# Substitutions in a minibinder against TsaE

The starting design is an 84-residue minibinder modelled against the tRNA threonylcarbamoyladenosine biosynthesis protein TsaE from Bacteroidota. Every structure and outcome here is computed, and none is measured.

Target: MKHQWLAEKVDDLDAIAATIVQSFPSLRLFTLEGDLGSGKTSLVKAMGKVLGVDEIISSPSFAILQEYGDPVRIYHFDLYRLERSEELLEIGFEDYLYSPCYVFIEWPSIAEKWLKEHPLGKIDIEIMENNDRLVNLVI

Starting design: DIDIRSPGTLLFRDARGRRRFRAVRFRLRRPRDSDEVVVELRAGRETATLRRPLSEVESLSADGAHRWAERLVQEYLEERARRQ

Predicted structure:
């Protein structure tokens, strides 16, 4: 099932985030794809606001995992720096997939075999020629 | 003023060059009227306080300051590993 939304400005991501959270209340696990600057982190920020997370959510540099909320509500993974799937075992990655928290995963390919065992929302953000963002969700 | 908190899991290299992952909590802040910033960190029972000139971060965005602090914590963990 594929869903699409158009964002003409950053504030539009707030409405899109609310729609995703409200329309798919059982969906907790999301992958994020899109070019640099497409709005991936901005969408996570928008979804965090819907979930009551007021912390500054930022793009990780050396962090493999960032946690948000007290108690934790969001796990944000960036797997770019991982080199081997065994490293996912070292960080206990699979346990997070069974968590009741929202889990957002950037650069998900190294984790693909774990992810296909779970309900997954695949988010892709395209930059349009007029600089709008097309947010795609595939369930 | 600067006040950024980040619990997470960081990648670093130990003394033998092996890739390691450490759960940390850190806070980047500027003490009132100081020309320095402070990164306070906790990793398990270990704590540390790292001080740097304000000039290294004052022109950075919030995202930039956060990544700068992550790098500083990662470098600390690597230096720590070399002493063990």
């Amino acid at each position: 099932m594929k869903h699409q939304w158009l964002a003409e400005k950053v504030d539009d991501l707030d409405a899109i985030a609310a729609t995703i959270v409200q329309s798919f209340p059982s969906l907790r696990l999301f992958t994020l794809e899109g070019d640099l600057g497409s709005g991936k982190t901005s969408l996570v920020k928008a979804m965090g606001k819907v979930l009551g997370v007021d912390e500054i959510i930022s793009s990780p540099s050396f962090a493999i995992l960032q946690e948000y909320g007290d108690p934790v509500r969001i796990y944000h993974f960036d797997l770019y720096r991982l080199e081997r799937s065994e490293e996912l075992l070292e960080i206990g990655f699979e346990d997070y997939l069974y968590s009741p928290c929202y889990v957002f995963i950037e650069w998900p390919s190294i984790a693909e075999k774990w992810l296909k065992e779970h309900p997954l929302g695949k988010i892709d953000i395209e930059i349009m020629e007029n600089n709008d963002r097309l947010v795609n969700l595939v369930i | 003023d600067i006040d950024i908190r980040s619990p997470g899991t960081l990648l670093f290299r130990d003394a033998r060059g092996r890739r390691r992952f450490r759960a940390v909590r850190f806070r980047l802040r500027r003490p009132r009227d100081s020309d320095e910033v402070v990164v306070e960190l906790r990793a398990g029972r270990e704590t540390a306080t790292l001080r740097r000139p304000l000039s290294e971060v004052e022109s950075l965005s919030a995202d930039g300051a956060h990544r700068w602090a992550e790098r500083l914590v990662q470098e600390y963990l690597e230096e720590r590993a070399r002493r063990q």

The binder's first strand pairs with the target's Ile64–Glu67 strand. Its second strand faces the target's Arg81–Ile91 loop and helix, while its own helix lies along the target's Ser58–Ala63 loop. Each candidate substitutes binder residues in the baseline, the best design so far.

## 1. Position 11

Problem: Leu11 contacts the target's Ile64 and Arg81 and forms a backbone hydrogen bond with Phe62. With proline in its place, does predicted binding match, exceed or fall short of the baseline's?

Solution: It falls far short, and no reliable pose emerges. Proline lacks a backbone NH and probably distorts the pairing strand.

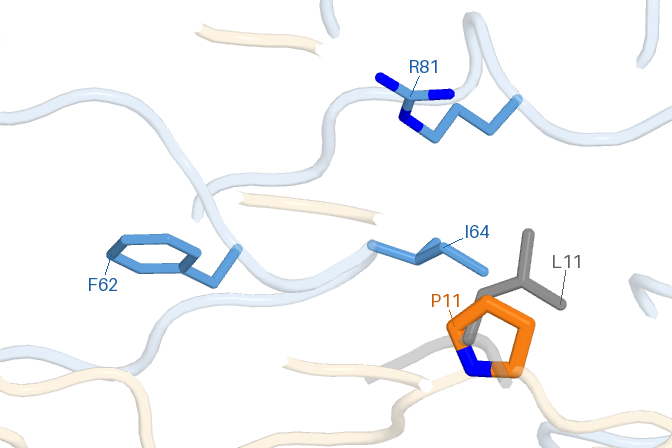
Proline in place of Leu11 near the target's Phe62, Ile64 and Arg81, with the old side chain gray, the new orange and target residues blue. Each close-up shows one of several predicted models, with close polar atoms joined by dashes; the text goes by what most predictions agree on, which may be fewer bonds.

## 2. Position 74

Problem: Gln74, on the helix, rests against the target's Phe62. Is the binder predicted to attach better with arginine there?

Solution: No, much less well, and its placement becomes uncertain. A longer, charged side chain may fit poorly beside this ring.

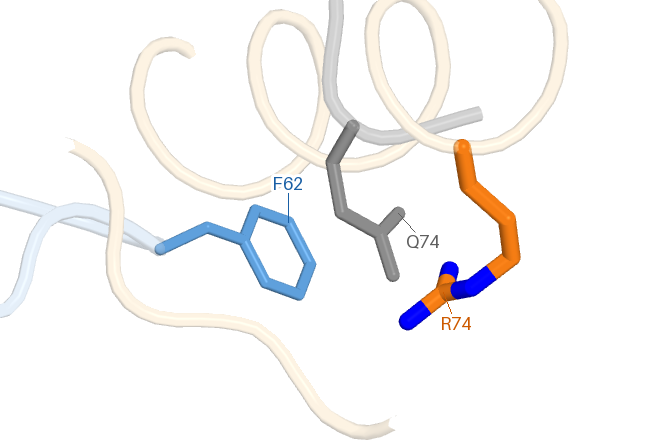
Arginine in place of Gln74, overlaid on the earlier pose by the target's Phe62.

## 3. Positions 19 and 66

Problem: Arg19 forms salt bridges with the target's Glu83 and Glu87 and hydrogen-bonds to Arg81's backbone. His66 hydrogen-bonds to the target's Ser58 and Gln66. Are valine in place of Arg19 and leucine in place of His66 expected to benefit engagement?

Solution: No, they are strongly detrimental, leaving no dependable pose. Neither side chain can hydrogen-bond, so either could be responsible.

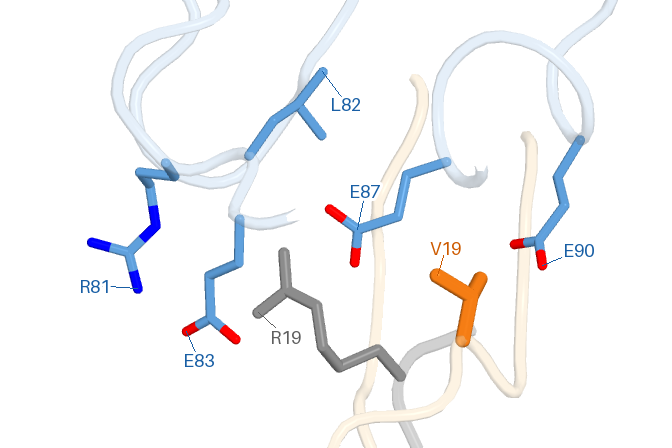
Valine in place of Arg19 near the target's Arg81, Glu83 and Glu87.

## 4. Positions 13 and 19

Problem: Arg13 grazes the target's Glu83, and Arg19 bridges Glu83 and Glu87. If we swap in lysine at 13 and methionine at 19, does the modelled hold change?

Solution: Yes, it weakens greatly, with no trustworthy pose. Lysine keeps its charge, so neutral methionine is the likelier culprit.

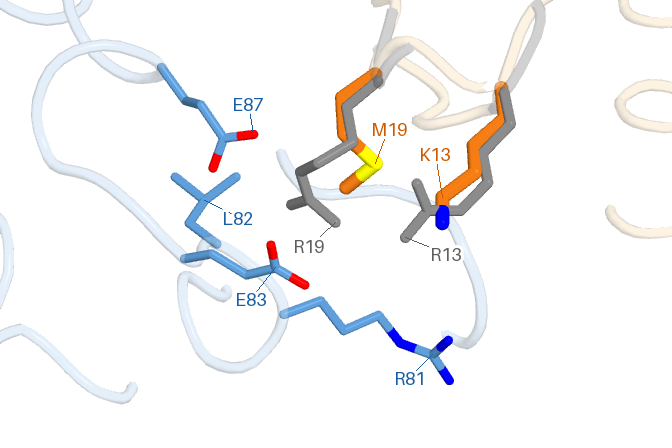
Lysine in place of Arg13 and methionine in place of Arg19, with the target's Arg81, Glu83 and Glu87.

## 5. Position 67

Problem: Arg67, on the helix, lies against the target's Ser61. Would glutamate in its place make a stronger or weaker predicted binder?

Solution: Much weaker, with no convincing placement. The charge reversal may matter, but the serine contact does not explain it.

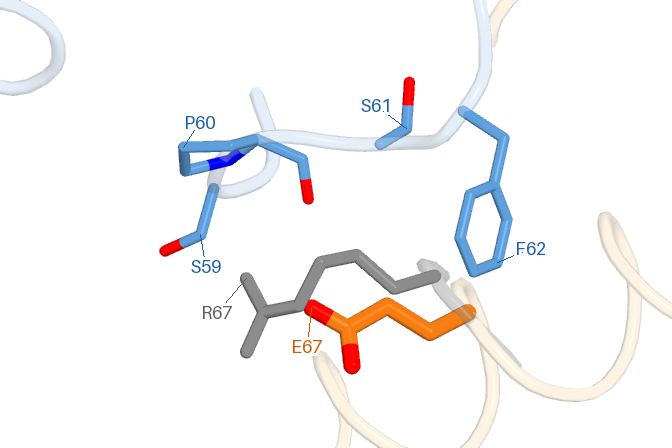
Glutamate in place of Arg67 beside the target's Ser59–Phe62.

## 6. Positions 10 and 71

Problem: Leu10 touches the target's Ala63, and Arg71 its Phe62. Can we order tyrosine in place of Leu10 and methionine in place of Arg71 without expecting to lose binding?

Solution: Yes, predicted binding improves greatly, and this becomes the baseline. Tyr10 and Met71 both meet the target's Phe62, although Leu11 and Gln74 lose their contacts with it. Nonpolar surfaces probably suit the ring, but the credit cannot be divided.

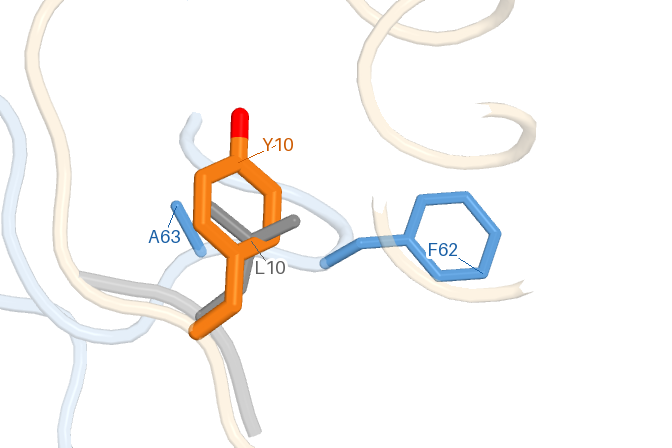
Tyrosine in place of Leu10 by the target's Phe62 and Ala63.

## 7. Positions 8 and 11

Problem: Gly8 brushes the target's Leu65 and Gln66, while Leu11 meets its Ile64 and Arg81. With tyrosine in place of each, does predicted binding match, exceed or fall short of the baseline's?

Solution: It falls far short. The tyrosines hydrogen-bond to the target's Gln66 and Arg81, but the binder's Asp63, His66 and Glu70 lose contacts. The added bulk may displace its helix.

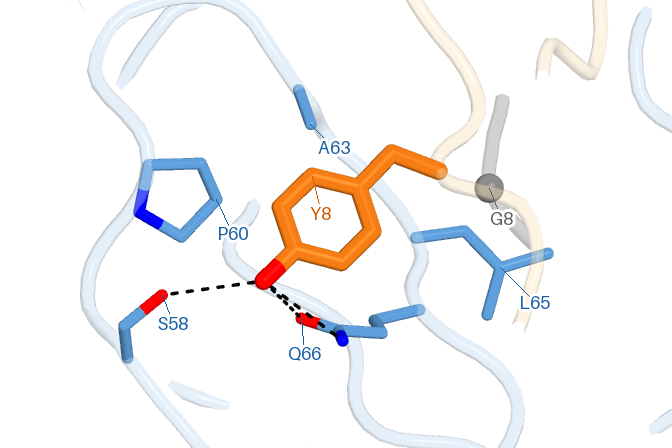
Tyrosine in place of Gly8 near the target's Pro60, Ala63 and Gln66.

## 8. Positions 4 and 19

Problem: Ile4 has no lasting target contact, whereas Arg19 holds the target's Glu83, Glu87 and Arg81 backbone. Is attachment predicted to improve with valine in place of Ile4 and histidine in place of Arg19?

Solution: No, it worsens. Val4 stays clear, and His19 hydrogen-bonds to the target's Glu87 without forming salt bridges. Histidine is probably too short and too weakly charged.

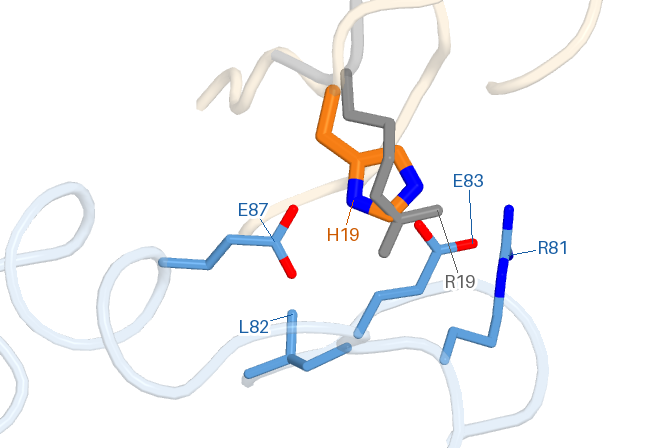
Histidine in place of Arg19 near the target's Arg81, Glu83 and Glu87.

## 9. Position 19

Problem: Arg19 still pairs with the target's Glu83 and Glu87. Can tyrosine in its place be regarded as beneficial for modelled engagement?

Solution: No, it is highly detrimental. Tyr19 only skims the glutamates. This lone substitution suggests that the acidic patch needs arginine's charge and reach.

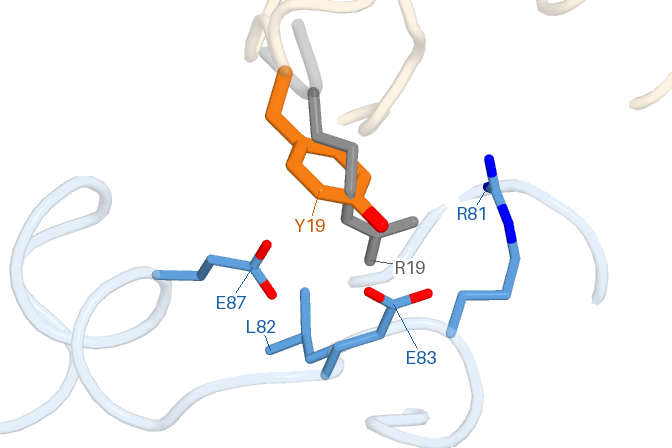
Tyrosine in place of Arg19 near the target's Arg81, Glu83 and Glu87.

## 10. Positions 10 and 71

Problem: Tyr10 and Met71 flank the target's Phe62, and Tyr10 also touches Ala63. If we swap in isoleucine at 10 and tyrosine at 71, does the predicted hold change?

Solution: Yes, it loosens. Both keep the same partners, so the contacts leave the drop unexplained.

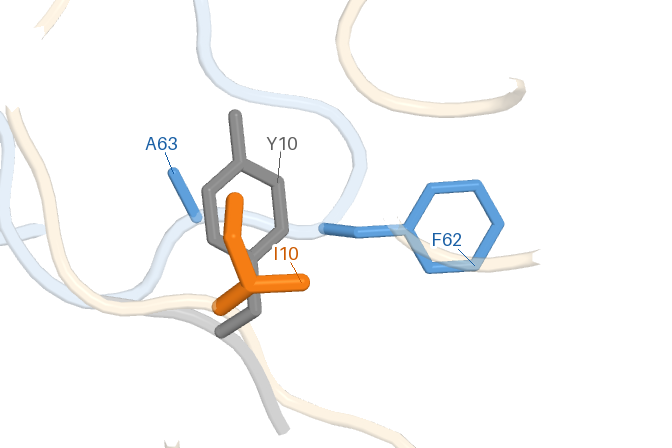
Isoleucine in place of Tyr10 by the target's Phe62 and Ala63.

## 11. Positions 10 and 21

Problem: Tyr10 covers the target's Phe62 and Ala63, and Phe21 nestles among its Ile64, Leu82, Glu87, Glu90 and Ile91. Would glutamine in place of Tyr10 and tyrosine in place of Phe21 strengthen or weaken predicted binding?

Solution: They weaken it sharply, and no credible pose remains. Either removing a ring at 10 or burying a hydroxyl at 21 could be costly.

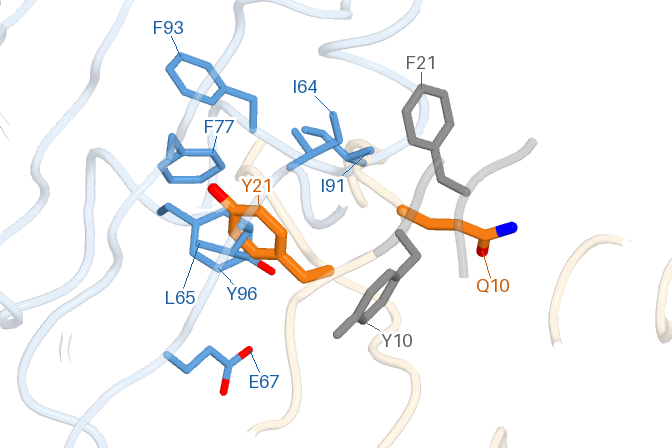
Glutamine in place of Tyr10 and tyrosine in place of Phe21, overlaid on the earlier pose with the target's Ile64, Leu65 and Ile91.

## 12. Positions 5 and 70

Problem: Arg5 has no stable target contact. Glu70 hydrogen-bonds to the target's Gln66 and the backbone of Phe62 and Ala63. Can we order leucine in place of Arg5 and methionine in place of Glu70 without expecting weaker binding?

Solution: Yes, predicted binding improves, and both are carried forward. Leu5 stays off the target, while Met70 lies against its Pro60, Phe62 and Gln66. Nonpolar packing may outweigh the lost hydrogen bonds, though neither substitution is tested alone.

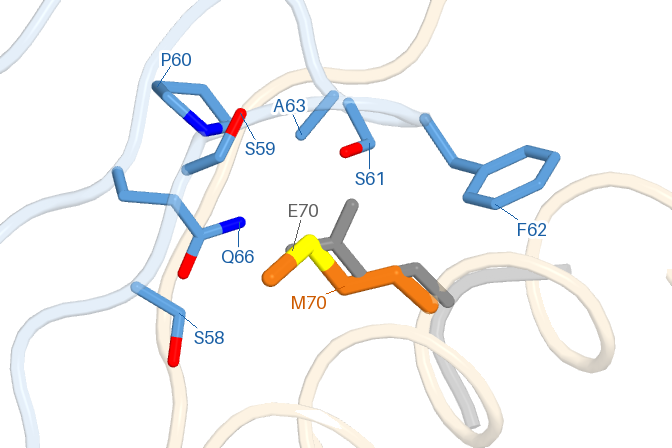
Methionine in place of Glu70 near the target's Pro60, Phe62 and Gln66.

## 13. Positions 7 and 10

Problem: Pro7 touches the target's Glu67 and pairs with its backbone, while Tyr10 covers Phe62 and Ala63. With alanine in place of Pro7 and aspartate in place of Tyr10, does predicted binding match, exceed or fall short of the baseline's?

Solution: It falls short. Ala7 keeps the pairing, and Asp10 hydrogen-bonds to the target's Ala63 backbone. A small, charged side chain may cover Phe62 poorly.

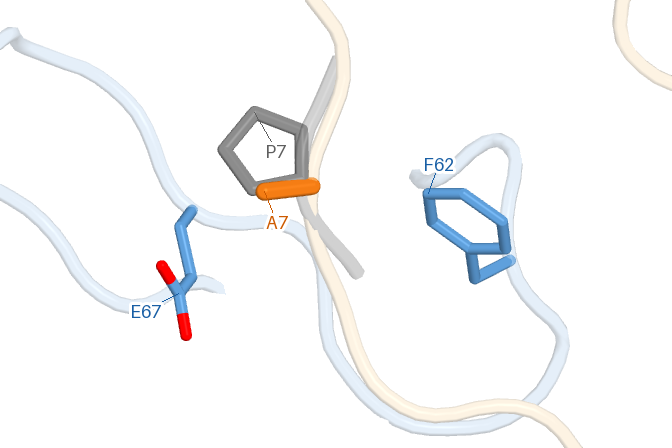
Alanine in place of Pro7, with the target's Phe62 and Glu67.

## 14. Position 9

Problem: Thr9 pairs with the backbone of the target's Ile64 and Leu65 and touches Leu65. Is the binder predicted to attach better with leucine there?

Solution: No, about as before, so threonine stays. Leu9 adds packing against the target's Ile64 and Ile91, but the unchanged backbone pairing probably matters more.

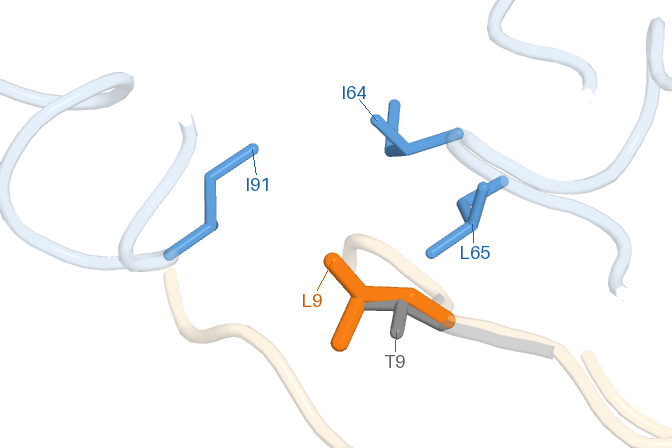
Leucine in place of Thr9 among the target's Ile64, Leu65 and Ile91.

## 15. Positions 19 and 71

Problem: Arg19 bridges the target's Glu83 and Glu87, and Met71 rests on its Phe62. Are histidine in place of Arg19 and alanine in place of Met71 expected to benefit engagement?

Solution: No, they are severely detrimental. Neither keeps a persistent target contact, so shortening both probably releases two separate anchors.

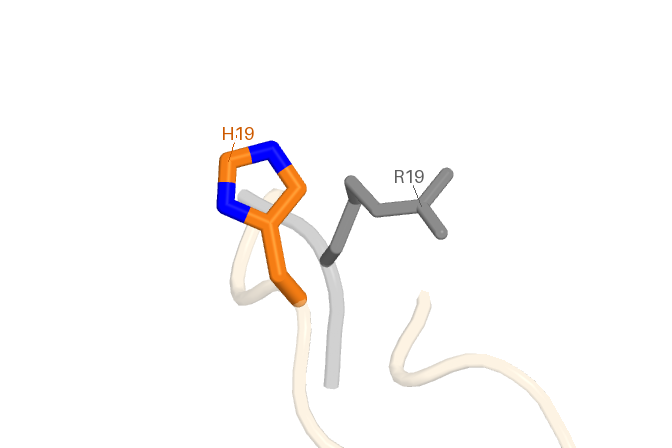
Histidine in place of Arg19, with the old binder overlaid on the new pose and no target residue drawn.

## 16. Position 7

Problem: Pro7 leans on the target's Glu67 and pairs with its backbone. If we swap in serine, does the modelled hold change?

Solution: Yes, it improves, and serine is kept. Ser7 preserves the pairing and adds no contact. A less constrained backbone may help, though the contacts do not show why.

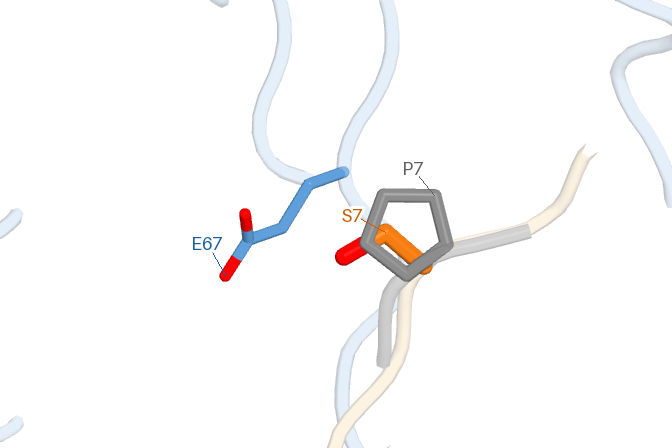
Serine in place of Pro7 beside the target's Glu67.

## What the predictions favor

The best design carries Leu5, Ser7, Tyr10, Met70 and Met71. Its interface is confidently modelled, and its predicted binding is far better than the starting design's.

Final design: DIDILSSGTYLFRDARGRRRFRAVRFRLRRPRDSDEVVVELRAGRETATLRRPLSEVESLSADGAHRWAMMLVQEYLEERARRQ

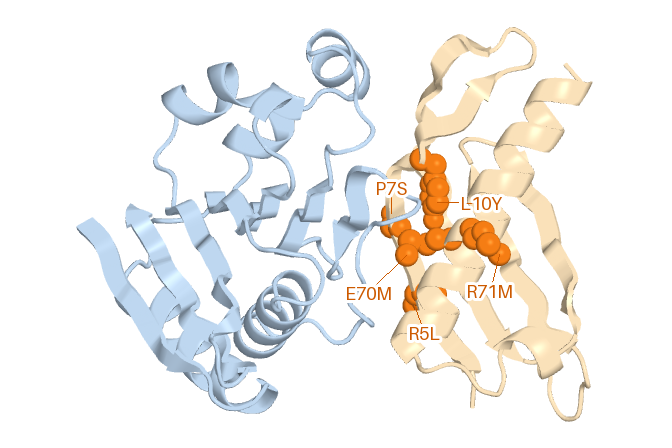
The final complex, with the target pale blue, the binder pale orange and side chains that differ from the start as orange spheres.

The predictions favor backbone pairing from binder positions 7 and 9 to the target's Ile64–Glu67 strand, with serine preferred over proline at 7. They favor Tyr10, Met70 and Met71 as largely nonpolar cover for the target's Phe62, although these arrive in paired substitutions. Arg19 suits the target's Glu83 and Glu87, and every candidate replacing it fares worse. Phe21 fills the pocket lined by the target's Ile64, Leu82 and Ile91. On the binder's helix, His66 hydrogen-bonds to the target's Ser58, and Asp63 forms a salt bridge with its Lys45.

The predictions argue against proline at 11, glutamate at 67, arginine at 74 and neutral residues at 19. Less directly, they discourage glutamine or aspartate at 10 and tyrosines at 8 and 11 together.